Nanobody mutations against a RelE/ParE family toxin

The target is a bacterial RelE/ParE family toxin from a type II toxin-antitoxin system. Its binding site spans helices and neighbouring strands, with a hydrophobic patch bordered by acidic residues. The binder is a 118-residue nanobody. All structures and binding outcomes here are computational estimates, and none has been measured.

Target sequence: MPSKKVGLHEAAFAEAQAAYDWYATRNPAAAAAFIDELDHAIEQIGMFPDTGPSHLSGTRRYVMRRFPFTVIYRERERTIEIVAVAHARRRPGYWKERLKH

Starting nanobody: EVQLQESGGGLVQAGGSLRLSCAASGSTISNGVVGWYRQAPGKQREVVAVIFPKGTTDYVDSVKGRFTISRDNAKNTVYLQMNSLKPEDTAVYYCNVMHRNTGGGSEWGKGTLVTVSS

Structure prediction before any mutation:
């Protein structure tokens, strides 16, 4: 199947950077694994955007297997936008304002 | 340990172009997420462009269509081609690598200054 281009809302990228930095100071192997799983998630979302379960406000989700993070994304006209890399302890839907435009 | 060296900054007139380079030693940049960031005086550092290990690229809206991030694995270097420059692009530009393999936390270079005159 043709894959769609995947982009990240700047706040979602900032969340990924913060998670990576947190792991890197504590367990460098975990930090590396986090990036590997994120890279894999981006690939899967681009190839199979419709397979992620429906989530809040017309989004879908990709739950990371080894980390307490969920990648929240939505389909746009020609692209897919990752709106959050959300830690499990964050309030559901805290990212909804990022859906504007 | 990974070391990053930015280069290619300078003074350019609005509408001009510059090509920034982020050369890495001590590790392969294709094993990490490489980002270009910029910081204008009095502002927070912001991400400008990113390239992932499997090749996905992304850009902040203000530079889409004008900037292109690319990677040359043979030279272990990531580039930022900056076209149609505007005075608002004036900033110190930094590269950063989030490594996919072991080797510690994210690494930052010292930055390269880009000044766009009107």
């Amino acid at each position: 199947m043709p894959s769609k281009k995947v982009g990240l809302h700047e706040a979602a990228f900032a969340e990924a950077q913060a998670a990576y930095d947190w792991y890197a100071t504590r367990n460098p192997a975990a930090a590396a694994a986090f990036i590997d799983e994120l890279d894999h998630a981006i690939e899967q979302i681009g190839m199979f955007p419709d397979t992620g379960p429906s989530h809040l406000s017309g989004t879908r989700r990709y739950v990371m297997r080894r980390f307490p993070f969920t990648v929240i994304y939505r389909e746009r006209e020609r692209t897919i936008e990752i709106v959050a890399v959300a830690h499990a302890r964050r309030r559901p839907g805290y990212w909804k304002e990022r859906l504007k435009h | 340990e990974v070391q990053l060296q930015e280069s290619g900054g300078g003074l350019v007139q609005a509408g001009g172009s510059l090509r920034l380079s982020c050369a890495a030693s001590g590790s392969t940049i294709s094993n990490g997420v490489v980002g270009w960031y910029r910081q204008a005086p009095g502002k927070q550092r912001e991400v400008v462009a990113v390239i992932f290990p499997k090749g996905t690229t992304d850009y902040v809206d203000s530079v889409k269509g004008r900037f292109t991030i690319s990677r040359d694995n043979a030279k272990n270097t990531v580039y930022l081609q900056m076209n149609s420059l505007k005075p608002e692009d004036t900033a110190v530009y930094y590269c950063n690598v989030m490594h996919r393999n072991t080797g510690g936390g994210s690494e930052w270079g010292k930055g390269t200054l880009v000044t766009v005159s009107s």

Numbering runs sequentially along each chain, not by an antibody scheme, and all mutations are in the binder. Initially, its CDR2 loop lies against target L8, L38, D39 and I42, while CDR1 and the framework meet target F13. CDR3 reaches target Y20, D21 and D36.

Step 1. F52K brings a large predicted loss. The original CDR2 phenylalanine rests against target L8, L38 and I42, whereas the lysine variant cannot be placed reliably. Putting a charged, flexible chain where a ring covered hydrophobic residues is probably costly. The starting design stays.

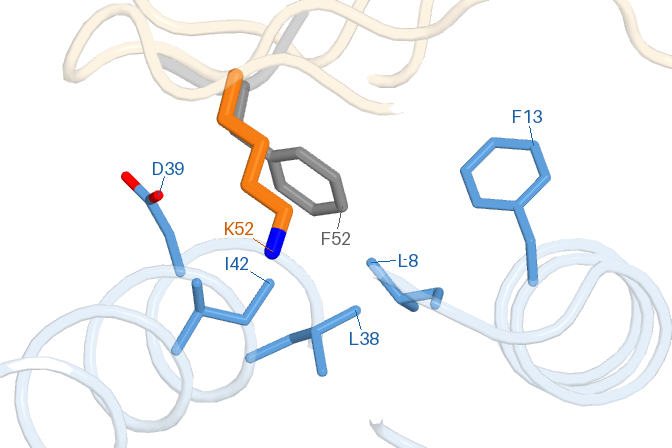
F52K laid onto the earlier pose near target L8, L38 and I42, with the old side chain gray, the new one orange and target residues blue. Only one of the repeated predictions is pictured each time, with dashes for its possible hydrogen bonds; the text goes by what most predictions agree on, which may be fewer bonds.

Step 2. With D58S, the modelled interface improves. Aspartate and serine both touch target G7 and hydrogen-bond to the backbone of target L8, so the contacts do not explain the gain. One possibility is that serine keeps this CDR2 bond without the cost of partly burying a charge. D58S is carried forward.

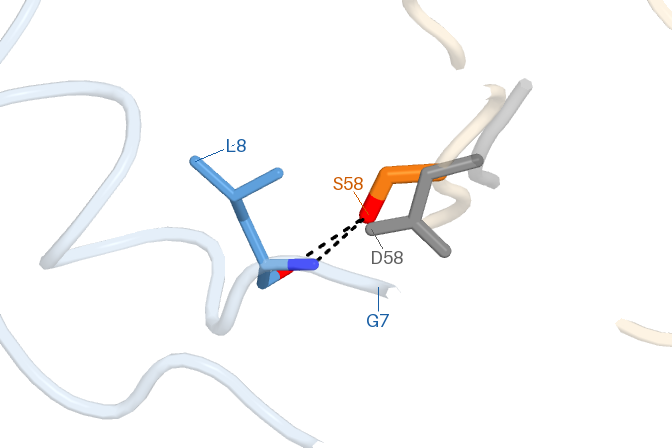
D58S beside target G7 and L8.

Step 3. F52H and T57V together make the nanobody much less likely to bind, by the model. Binder F52 covers target L8, F13, L38 and I42, while T57 only grazes target V6 and G7. The variant has no dependable placement. The smaller, more polar histidine is the likelier cause, though neither mutation is isolated. Both are dropped.

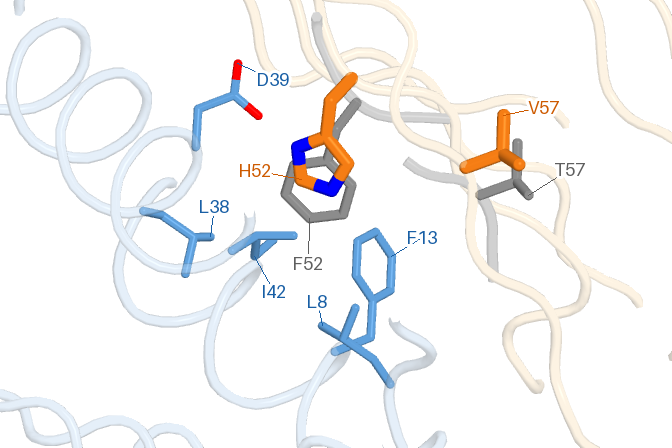
F52H and T57V with target L8, F13, L38 and I42.

Step 4. N96S with M98R makes the modelled interaction much weaker. In CDR3, M98 lies against target F13, Q17, Y20 and I35. Arginine keeps Q17 and Y20 and forms a salt bridge to target D21, but leaves the hydrophobic F13 and I35. Position 96 loses its faint touch on target Q17, and binder S58 loses its packing against target G7. The salt bridge apparently cannot make up for these losses, and the pair is discarded.

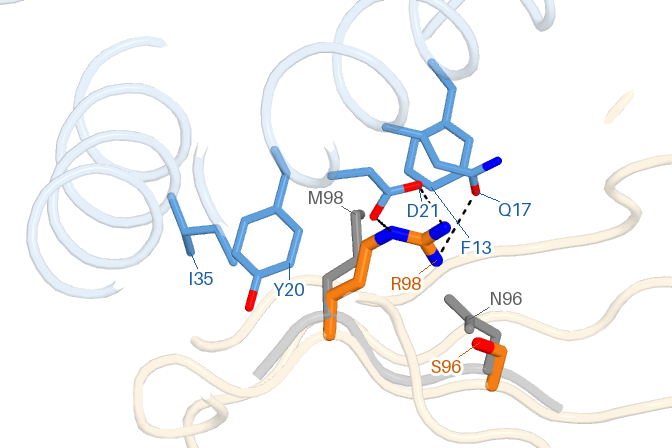
M98R and N96S among target F13, Q17, Y20, D21 and I35.

Step 5. Under S58Q and H99Y, the modelled interface deteriorates sharply. Glutamine leans on target L8 but lacks serine's hydrogen bond to its backbone, and binder V33 loses contact with target I35. Position 99 bonds to target Y20 through its own backbone with either side chain. Glutamine may be too long beside the strand, although the tyrosine could also contribute. Neither is kept.

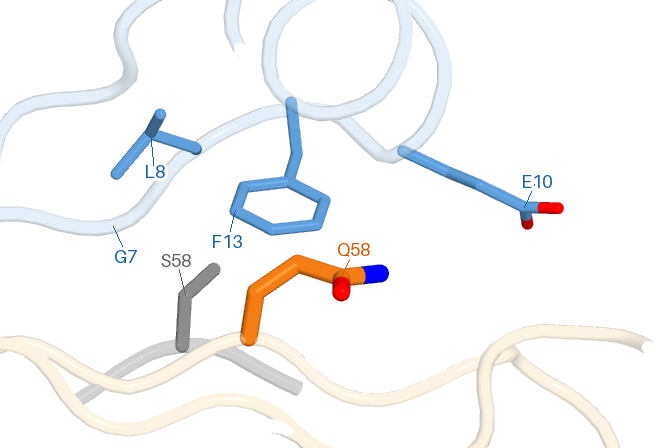
S58Q near target G7, L8, E10 and F13.

Step 6. V33I and G103T give a predicted gain. In CDR1, isoleucine meets target F13 and I35 as valine did, perhaps filling the space better with its extra carbon. Position 103 stays at the fringe, near target A24. Nearby, binder T102 settles against target Y20 and A24, and the S106 backbone bonds to target D21, while R100 loses packing against target I35 and D36. Either mutation could be responsible, and both join the best design so far.

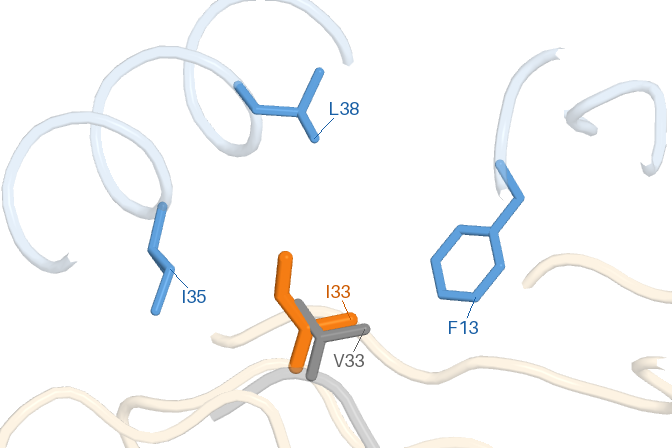
V33I with target F13, I35 and L38.

Step 7. With F52Y and N96V, the modelled interaction gets stronger. Tyrosine keeps a ring against target L38, D39 and I42 but leaves L8, and valine gives up asparagine's hydrogen bond to target Q17. Binder I33 gains contact with target L38, and binder Y37 with target F13. S58 moves its hydrogen bond from the backbone of target L8 to that of V6. Better hydrophobic packing may outweigh the lost Q17 bond, but the credit cannot be divided. Both are carried forward.

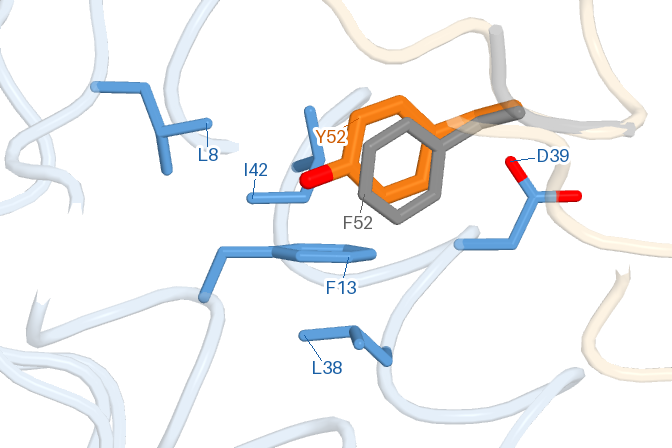
F52Y near target L8, L38, D39 and I42.

Step 8. K54R and R100T leave predicted binding about the same. R54 retains lysine's salt bridge to target E43, adds one to D39 and reaches H40. T100 still touches target A32 and I35 but lacks arginine's salt bridge to D36. The gains and losses along this acidic rim may cancel. The best design so far is unchanged.

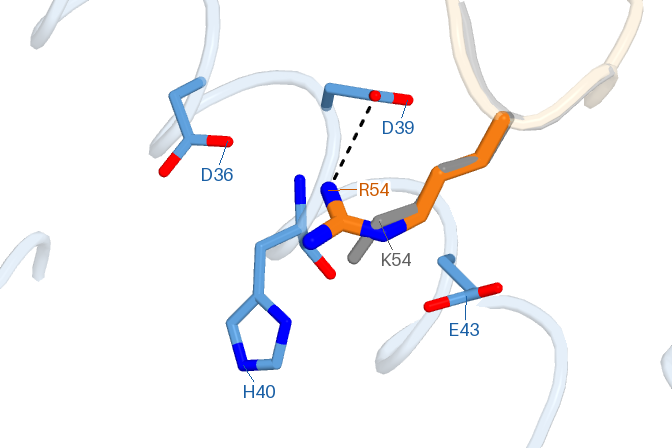
K54R beside target D36, D39, H40 and E43.

Step 9. Y59D with S106A produces no clear change in the modelled interface. Position 59 pairs with target L8 backbone to backbone, which aspartate does too. Alanine loses serine's side-chain hydrogen bonds to target Q17 and D21, yet keeps the Q17 packing and its own backbone bond to D21. This suggests that the hydroxyl is dispensable here. Neither mutation is adopted.

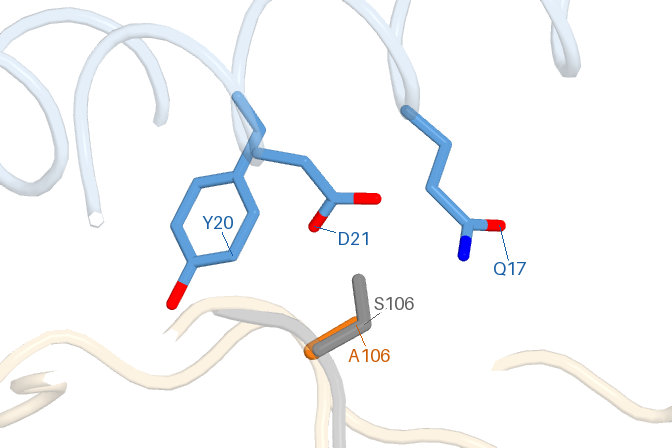
S106A with target Q17, Y20 and D21.

Step 10. S106N alone causes a large predicted loss. Serine fits against target Q17 and D21, but with asparagine the model finds no convincing bound arrangement. Since alanine is tolerated in step 9, the extra bulk is a more plausible cause than the missing hydroxyl. S106 stays.

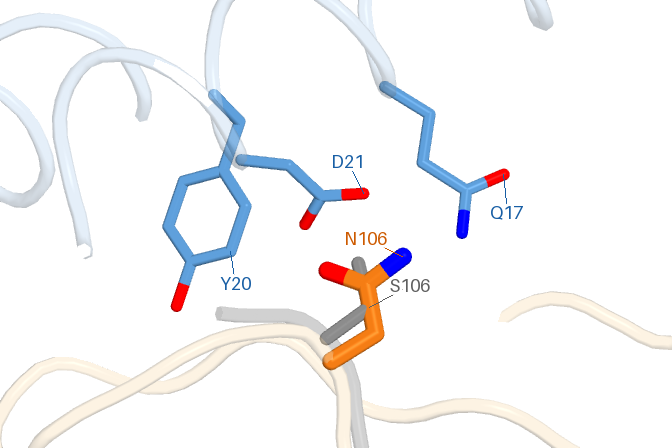
S106N laid onto the earlier pose beside target Q17, Y20 and D21.

Step 11. After Y52L and H99S, the modelled interaction gets weaker. Leucine holds target D39 and I42, but both it and binder I33 lose target L38. Binder Y59 also loses its backbone bond to target L8, while S99 preserves the one to target Y20. Hydrophobicity alone may be insufficient at 52 without a broad ring, though H99S is not ruled out. The pair is set aside.

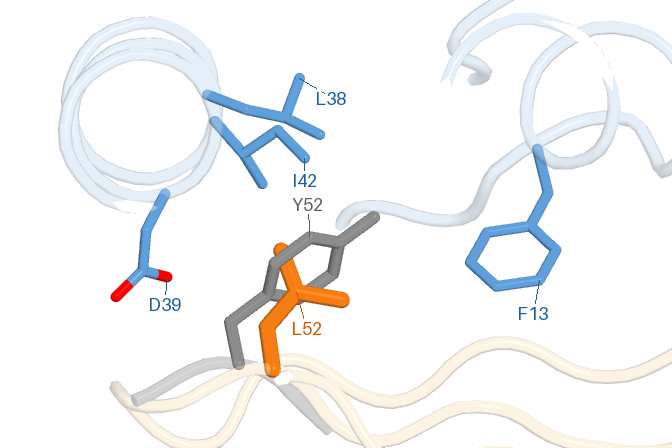
Y52L near target F13, L38, D39 and I42.

Step 12. R100Y and S106R leave the nanobody far less likely to bind, by the model. No trustworthy complex emerges, so the new contacts are unknown. Tyrosine cannot reproduce the salt bridge from R100 to target D36, but step 8 loses that bridge without a net penalty. Crowding by arginine near target Q17 and D21 would agree with step 10, although either mutation may contribute. Both are dropped.

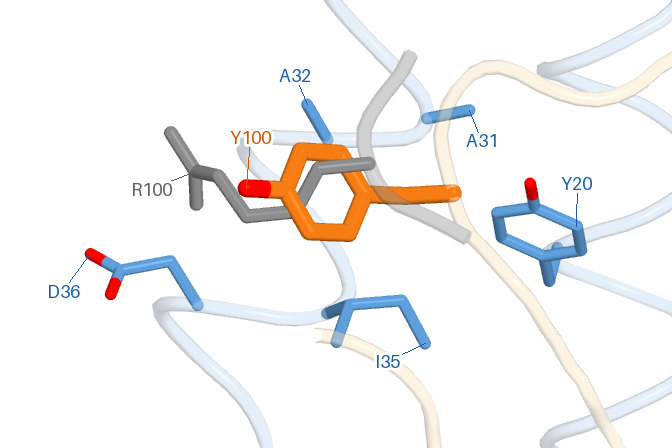
R100Y among target Y20, A32, I35 and D36.

Step 13. With G104S, the modelled interaction holds roughly steady. Glycine and serine each just brush target T25, and binder T102 loses its contact with target Y20. This edge of CDR3 seems to accept a small side chain without benefiting from it. G104 remains.

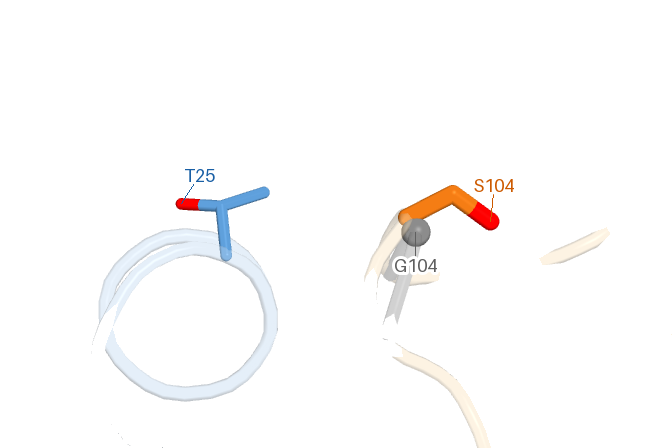
G104S beside target T25.

Step 14. S58T with R100L leads to a large predicted loss. Beforehand, S58 bonds to the backbone of target V6 and touches L8, while R100 spans target A32, I35 and D36. Afterwards, the binder's position is too uncertain to read contacts. Threonine's branch may crowd the strand, and leucine removes a charge with no compensating mutation, but the effects are not separable. Neither is retained.

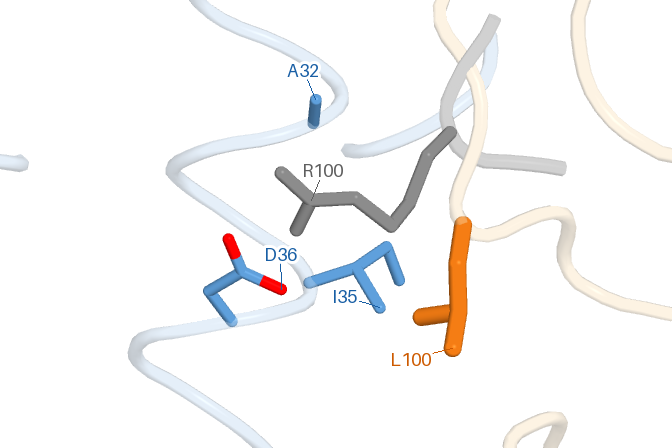
R100L with target A32, I35 and D36.

Step 15. The modelled interface deteriorates greatly with V96H. Valine hardly reaches target Q17, whereas histidine presses against it and forms a hydrogen bond. Meanwhile, binder S106 loses its own bond to that glutamine. The ring probably crowds this corner, so a new hydrogen bond need not mean a better fit. V96 stays.

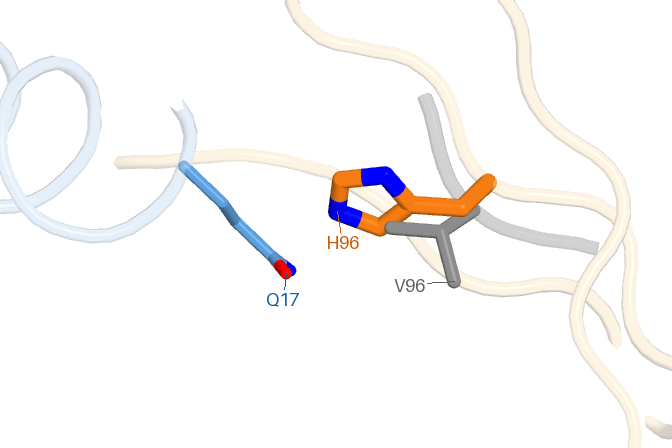
V96H beside target Q17.

Step 16. I33F makes the modelled interaction much weaker. The ring keeps isoleucine's contacts with target F13, I35 and L38 and extends to D39 and I42. However, binder Y52 loses target L38, T56 loses target I42, and Y59 loses its backbone bond to target L8. Phenylalanine appears to take space that CDR2 needs, and a new salt bridge from binder K54 to target D39 does not compensate. I33 is kept.

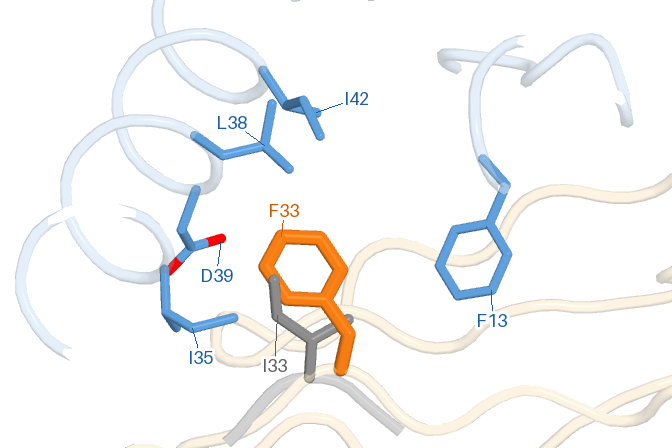
I33F among target F13, I35, L38, D39 and I42.

Step 17. Y52G and S106V bring a large predicted loss. The nanobody shifts on the target. Position 52 leaves target L38, D39 and I42 and merely skims Y20, while position 106 moves from target Q17 and D21 to I42. Binder Y37 also loses its bond to target Q17. Removing the ring, enlarging residue 106 or both may undo the original arrangement. The pair is discarded.

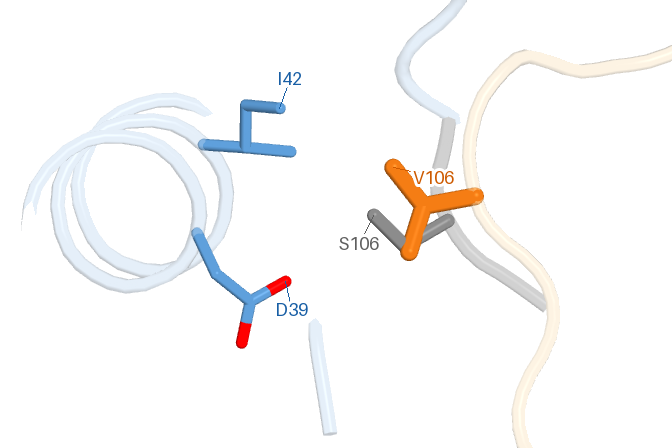
S106V near target D39 and I42, with the old binder laid onto the new pose.

Step 18. T103S makes little difference to predicted binding. Threonine lightly touches target A24, T25 and P28, and serine still grazes the first two. The methyl group seems to matter little at this peripheral position. T103 remains.

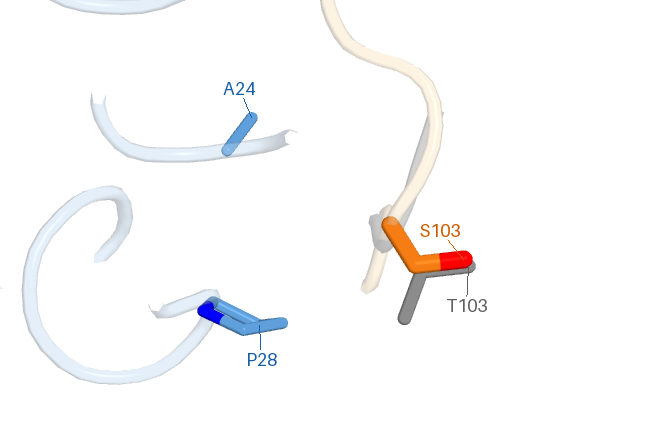
T103S near target A24 and P28.

The best design overall is the one from step 7, carrying V33I, F52Y, D58S, N96V and G103T. By the model, it is much more likely to bind than the starting nanobody, and its interface is predicted with confidence.

Final nanobody: EVQLQESGGGLVQAGGSLRLSCAASGSTISNGIVGWYRQAPGKQREVVAVIYPKGTTSYVDSVKGRFTISRDNAKNTVYLQMNSLKPEDTAVYYCVVMHRNTTGGSEWGKGTLVTVSS

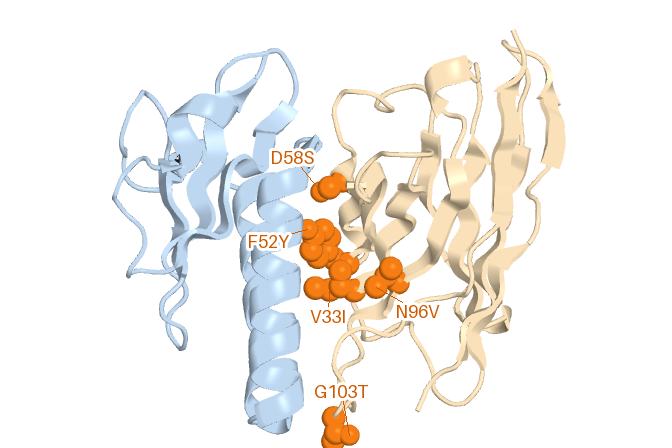
The whole final complex, with the target pale blue, the binder pale orange and side chains that differ from the start as orange spheres.

For this target, the predictions favor well-fitted hydrophobic cover over F13, I35, L38 and I42. On the binder, that means phenylalanine or tyrosine at 52 and a medium aliphatic residue such as isoleucine at 33. Binder M98, Y37, V47 and V50 add cover around target F13. Beside the target strand at V6 to L8, the favored arrangement is a small serine at 58 and backbone pairing at 59.

Near target Q17 and D21, the predictions favor compact residues: valine at 96 and serine or alanine at 106. Positive side chains at 54 and 100 complement target E43 and D36, with some room for exchange, while 103 and 104 tolerate small substitutions. The clearest things to avoid are lysine at 52 and added bulk at 33, 96 or 106. Paired mutations also caution against arginine at 98, larger residues at 58, and histidine, leucine or glycine at 52. Extra contacts bring no predicted gain when they come at the expense of the surrounding fit.